The binder covers a mixed patch of helix, strand and loop on a pseudouridine synthase RsuA/RluA-like domain-containing protein from Suessiales. On this surface, basic side chains lie among hydrophobic ones and small polar groups. Every structure here is predicted, and each outcome is a computed judgement of the interface, not a measurement.

The target, possibly one domain of the protein: MASGSSRGLKRELDSGEQEEAQGDPDESESIVAFALYKPRPMITDMTKGGMGEIARRMCPTRPPKPVGQLDRCTTGLMIFTTNGRLTCHLNSHVSKTYRAWYDGWTSSNGRSSGELTDEQCQQLREGICLSRGDGWANFETVQRRESEELPSVQLPTGEEIRKFRFCADVRIRSGKFHVVKRLFMSVGKSVIRLQRLEVAGLSLEKCGLERPGDFVQLSDEQIALLWQDCISK

The starting design, a helical minibinder of 79 residues: MSEELRALFRESDDELDEVMIRLFESDDVEDLERPVARYAQDYYALQQRARNGEELDEAEYALLREILAEFRALREELQ

The predicted pose of the binder on its target:
């Protein structure tokens, strides 16, 4: 309620408001949305696992619902709203940016699992046809990030295993079930940690969200970023 | 592509899907992630070649059958 302006309908009282040539979704003072820095572990389910309790803290009288789904162990930006048009928009073709970590290793006997090669990055950009009727999926961008060498392990056989943690930022428009992990699997990589950094033009940073579990109500400016698609840049 | 090959790919798709679903939703399965990823990589490489119209040789047919068997075994382990 917030008892918006008592004359809120007054501006539309006259046919003057009928000439709203802009008629775009951001003219709505009624769009209510929140951003959560989703913690892990937490399933995307309003009835169990804790997410419903967070949504009730966002708005006790009309808890908003999560838009889309993040895996139980995925962290990062999740949008909540009661507005059907925003939900439909965010579930359609907007891009999301994820940071993915995957571990690798080399053995003294020559076996290895390494960082994404240029060829594998290209394979990820070309994509695959997802099963379950989920259609084609690909990353629009794949940017390898700085890797980290982890402490090595020496096996009882004398074989040494050098271990690495690799990282890549990827941008994708599909919101299909586990799509980021499925794509990494298609080039032989198992994602061990996944974080959604950005949805459309809105990032965790632009929300001011720093700690898993925190949430904020989005301002009109922040909501406008959810309508801005970063494709053409 | 032969009907036999199409059936093998279709069946392998179904088994891999179930393996991935169970893997992504299970706890304490870290020792299974690498085998799944490796077999999935080999599988998609074969699938891409067949989709491009390339012929699979006898060794590649054998590999595909092995991959299917491994997906079935992994599916069972993830129950």

Each design is made from the best so far, the incumbent, and compared with it. Edited residues always belong to the binder, and the partners named for them belong to the target.

Q: In the binder's second helix, E33 hydrogen-bonds to target S190, and Y44 rests against I128 and S186. What does E33->Y/Y44->F do?

A: The modelled interface deteriorates, and the starting design remains the incumbent. The variant cannot be placed reliably, so its contacts are unknown. Losing the carboxylate at 33 or the hydroxyl at 44 could be responsible.

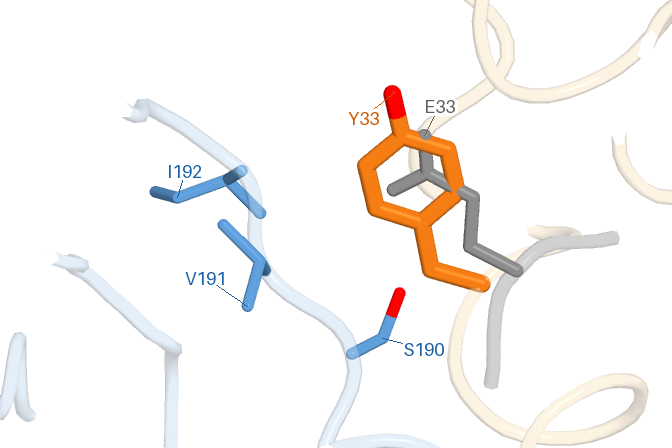
E33->Y, with the old side chain in gray, the new one in orange, and target S190, V191 and I192 in blue. Dashes in these pictures mark polar contacts in a single prediction; some don't hold up in repeat predictions, and the text doesn't count them.

Q: Also in the second helix, A37 sits against target G188, while R49 has no lasting partner. How does A37->H/R49->S fare?

A: The modelled interface deteriorates sharply, and the edits are dropped. No dependable pose emerges. An alanine facing a glycine suggests a close approach to the target's backbone, probably with little room for a histidine ring, though R49->S may contribute.

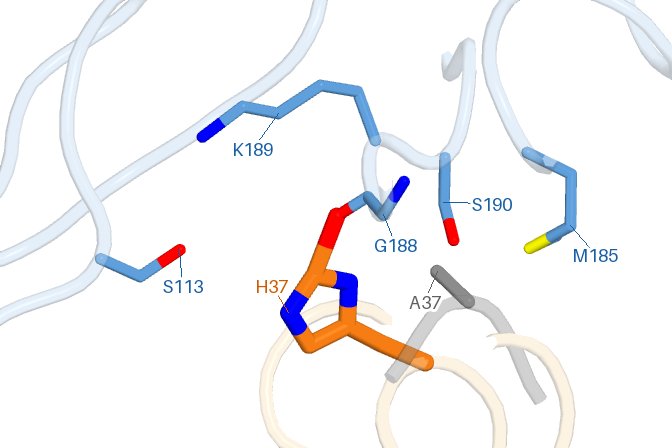
A37->H near target M185, G188, K189 and S190.

Q: F24, in the first helix, lies against target H178, K181 and M185, and Y44 against I128 and S186. What follows from F24->E/Y44->E?

A: A large deterioration of the modelled interface rules this design out. Its placement is uncertain, but replacing both rings with carboxylates probably sacrifices nonpolar contact and puts charge where shedding water is costly.

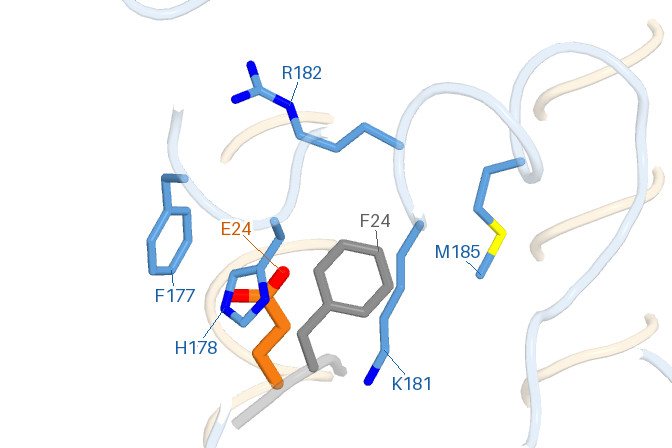
F24->E, laid onto the earlier design's pose, with target H178, K181, R182 and M185.

Q: E33 bonds to target S190. Q41, in the same helix, touches V187 and G188 and hydrogen-bonds to the V187 backbone. What happens with E33->D/Q41->N?

A: The modelled interface deteriorates, so the incumbent stays. There is no trustworthy pose to inspect. Each edit keeps the functional group but removes a methylene, which may leave it short of its partner.

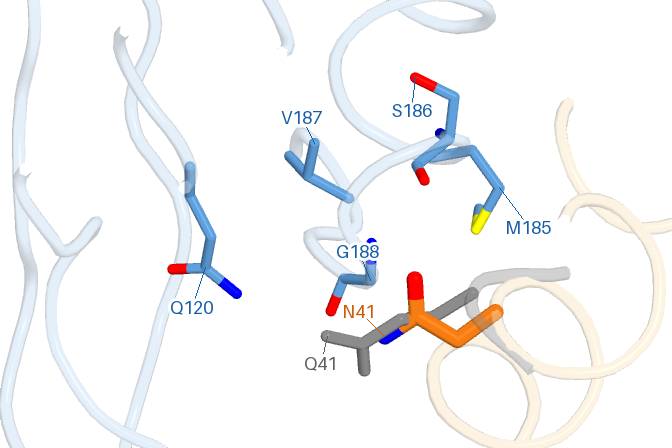
Q41->N beside target Q120, V187 and G188.

Q: R34, in the second helix, only grazes target W105, and A37 meets G188. What is the effect of R34->Y/A37->L?

A: This pair is discarded, because the modelled interface deteriorates severely. The binder's position is unresolved. Leucine is nonpolar like alanine, so if position 37 is the cause, bulk is the likelier problem.

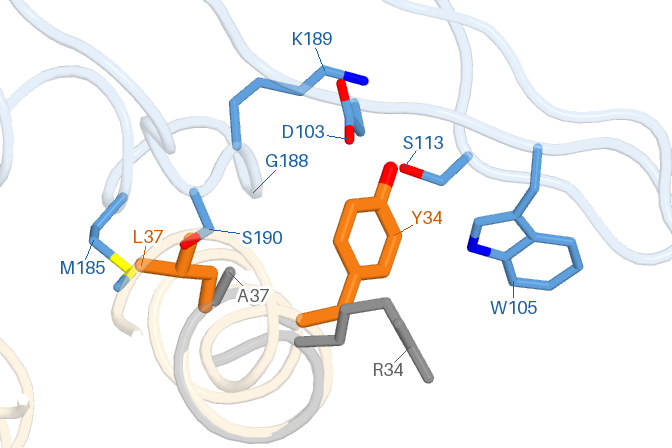
R34->Y/A37->L, laid onto the earlier design's pose, with target W105, M185 and G188.

Q: E25, in the first helix, brushes target F177 and H178, while A37 faces G188. How does E25->I/A37->W compare?

A: The modelled interface deteriorates greatly, and the incumbent holds. Again the pose is unreliable. Histidine, leucine and tryptophan at 37 all accompany large losses, which points to crowding, although none is tested alone.

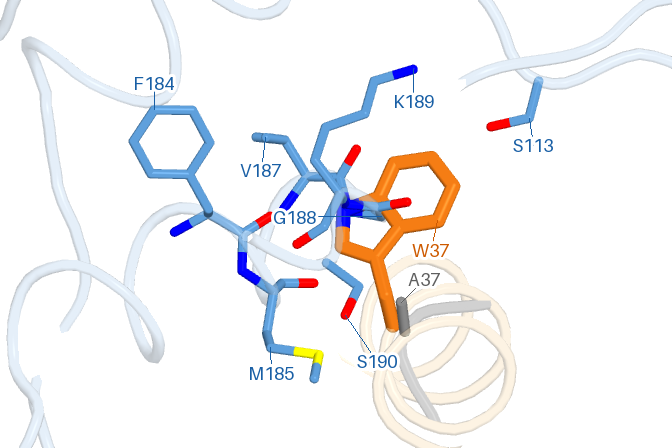
A37->W, laid onto the earlier design's pose, among target M185, V187, G188 and K189.

Q: I21, in the first helix, leans on target F177, and Y44 covers I128 and S186. What comes of I21->L/Y44->M?

A: The modelled interface deteriorates heavily, and neither edit is kept. Without a credible pose, the cause is open. Both replacements are hydrophobic, so shape may matter: leucine branches differently from isoleucine, and methionine lacks tyrosine's flat ring and hydroxyl.

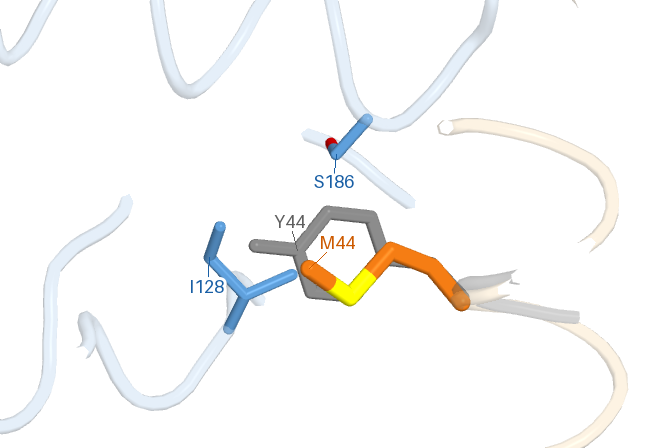
Y44->M, laid onto the earlier design's pose, with target I128 and S186.

Q: M20, in the first helix, contacts target R182 and M185, and R51, in the second, lies against W136. What does M20->V/R51->V do?

A: The starting design stays in place as the modelled interface deteriorates. The prediction offers no firm placement. Short, branched valine may lack the reach of either original residue, and it is also less favorable in a helix.

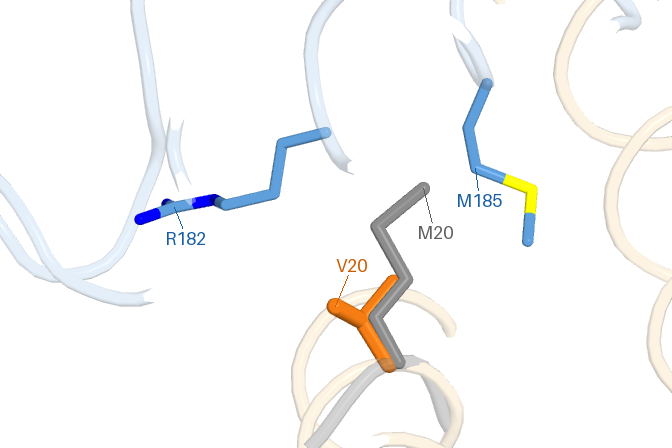
M20->V, laid onto the earlier design's pose, with target R182 and M185.

Q: Neither R38 nor Q47, both in the second helix, touches the target consistently. What is the result of R38->A/Q47->R?

A: The modelled interface improves, and this design becomes the incumbent. R47 hydrogen-bonds to the backbone of target C129, A38 has no regular partner, and binder E33 loses its bond to S190. Arginine's reach may help at 47, as may removing a positive charge at 38 near a basic surface.

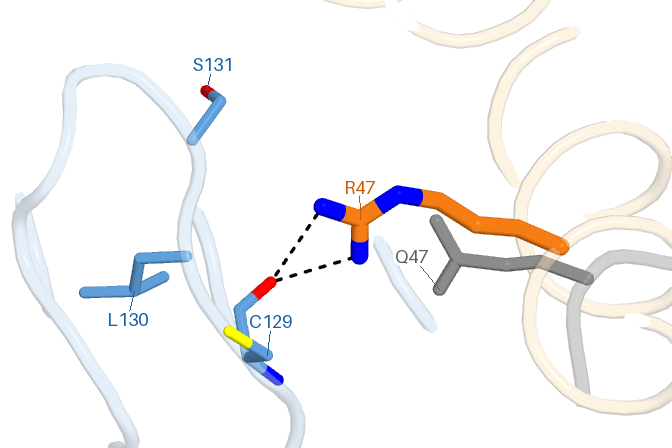
Q47->R beside target C129, L130 and S131.

Q: D17, in the first helix, hydrogen-bonds to target S131 and touches R132. Q48, in the second, has no stable contact. How does D17->G/Q48->R fare?

A: Both edits carry forward, as the modelled interface improves. G17 only skims S131 and R132, but binder E18 now forms a salt bridge with R132, and R48 reaches Q123. Binder R47 and R51 lose contact with C129. Removing the aspartate may free R132 to pair with E18, though the gain could also come from R48.

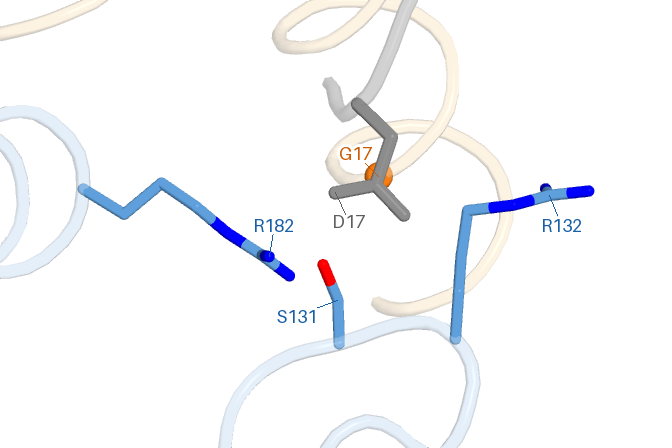
D17->G with target S131, R132 and R182.

Q: M20 lies against target R182 and M185, and Q41 now simply rests on V187 and G188. What follows from M20->Q/Q41->E?

A: The modelled interface improves, giving a new incumbent. E41 keeps those contacts and adds a salt bridge with R111 and a hydrogen bond to Q120. Q20 touches S131, R182 and M185 only lightly, while binder L23 meets M185 and binder F24 meets R182. Glutamate plausibly suits 41 because it retains glutamine's length and complements the arginine's charge, but its share of the gain is not isolated.

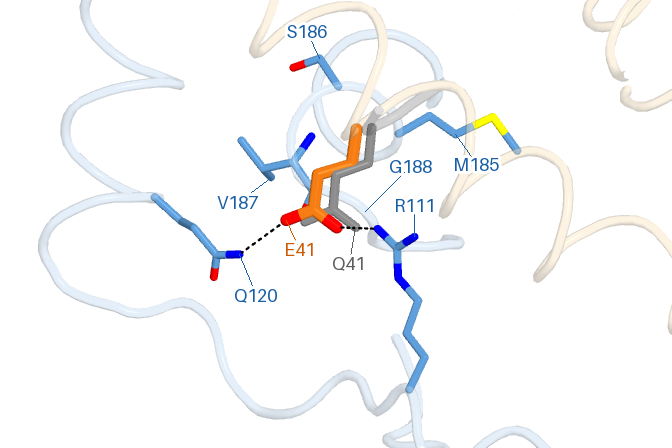
Q41->E among target R111, Q120, V187 and G188.

Q: V36, in the second helix, presses against target M185. Y61, in the third, makes no sustained contact. What happens with V36->A/Y61->Q?

A: This design takes over, since the modelled interface improves. A36 has only faint contact with M185, and Q61 has no steady partner. Binder Q20 now hydrogen-bonds to S131 and settles against M185, which binder L23 and A37 leave. The smaller residue at 36 may let the helices reseat, but the contacts do not clearly explain the gain.

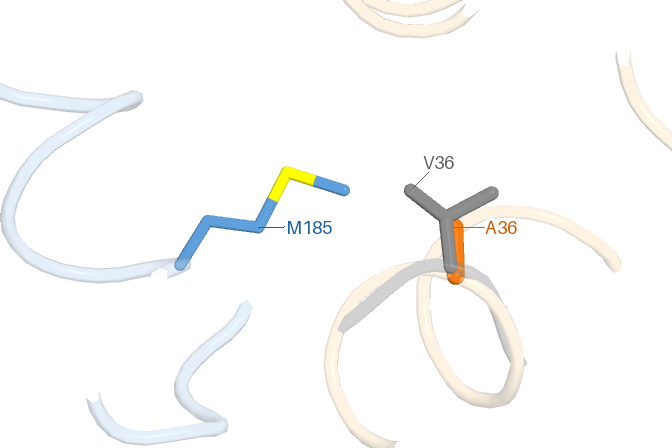
V36->A next to target M185.

Q: D27, in a binder loop, forms a salt bridge with target R72. A38 by now touches R111 and hydrogen-bonds to it through the backbone. What does D27->N/A38->Y do?

A: The modelled interface deteriorates steeply, and both edits are rejected. N27 holds R72 by a hydrogen bond alone, and Y38 just brushes W105, S113 and G188. Binder E41 and D42 both lose salt bridges with R111. The ring probably displaces that arginine, and neutralizing 27 may add to the cost.

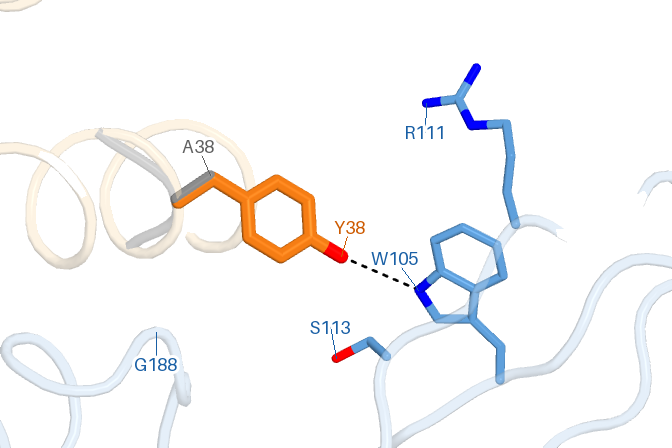
A38->Y with target W105, R111, S113 and G188.

Q: E18 and D27 form salt bridges with target R132 and R72, respectively. What is the effect of E18->Q/D27->S?

A: The incumbent survives, because the modelled interface deteriorates. Neither new residue keeps a lasting contact. Polarity without negative charge seems insufficient to hold these arginines, though the two losses cannot be weighed separately.

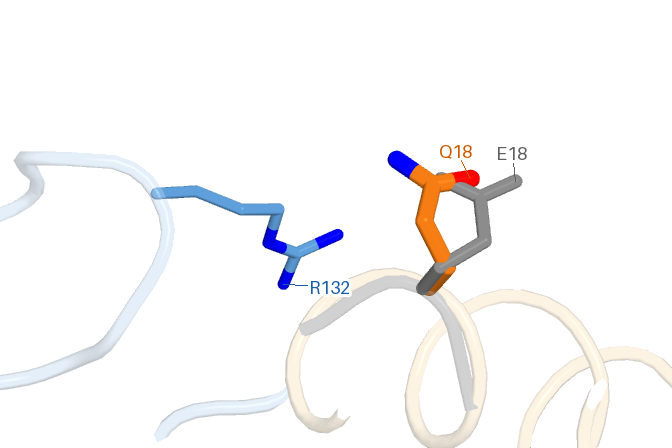
E18->Q with target R132.

Q: E18 pairs with target R132, and E33 is once more hydrogen-bonded to S190. How does E18->V/E33->R compare?

A: The modelled interface deteriorates, and the edits are set aside. V18 has no consistent partner, R33 lies against S190 and I192 without the hydrogen bond, and binder E25 loses contact with F177. Giving up both acids probably weakens the charge match with this basic patch.

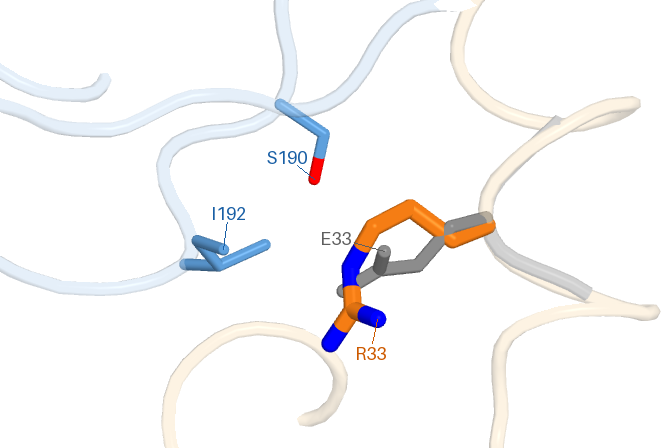
E18->V/E33->R at position 33, with the old binder laid onto the new pose beside target S190 and I192.

The best design overall carries D17->G/M20->Q/V36->A/R38->A/Q41->E/Q47->R/Q48->R/Y61->Q. Its modelled interface is confidently predicted and greatly improved over the start.

Its sequence: MSEELRALFRESDDELGEVQIRLFESDDVEDLERPAAAYAEDYYALRRRARNGEELDEAEQALLREILAEFRALREELQ

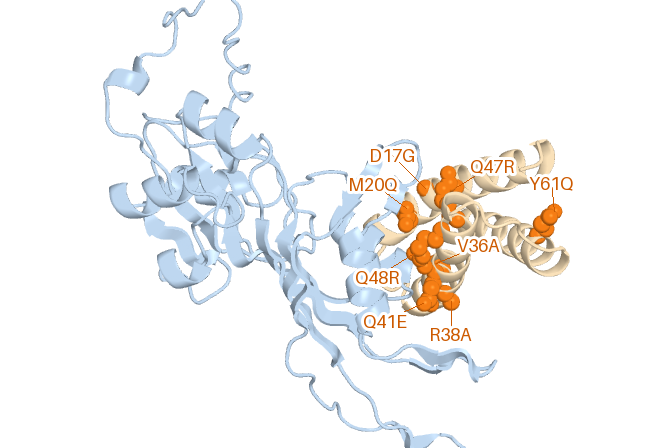
The final complex, with the target pale blue, the binder pale orange, and side chains that differ from the start as orange spheres.

The predictions favor a binder that offers acids to the target's arginines: E18 to R132, D27 to R72, and E41 and D42 to R111. They also favor retaining nonpolar contact, with binder F24 against H178, K181, R182 and M185, I21 against F177, A40 against M185, and Y44 against I128 and S186. Longer polar side chains complete the interface, with binder Q20 bonding to S131, E33 to S190, and R48 and R51 lying against Q123 and W136.

Where the second helix approaches target G188 and R111, alanine is the favored choice at binder positions 37 and 38. The predictions discourage bulk there, removing the acids at 18 and 27, shortening the side chains at 33 and 41, and replacing F24 or Y44. Because every edit comes paired with another, these preferences are inferences, best supported where several designs agree, as at positions 37 and 44.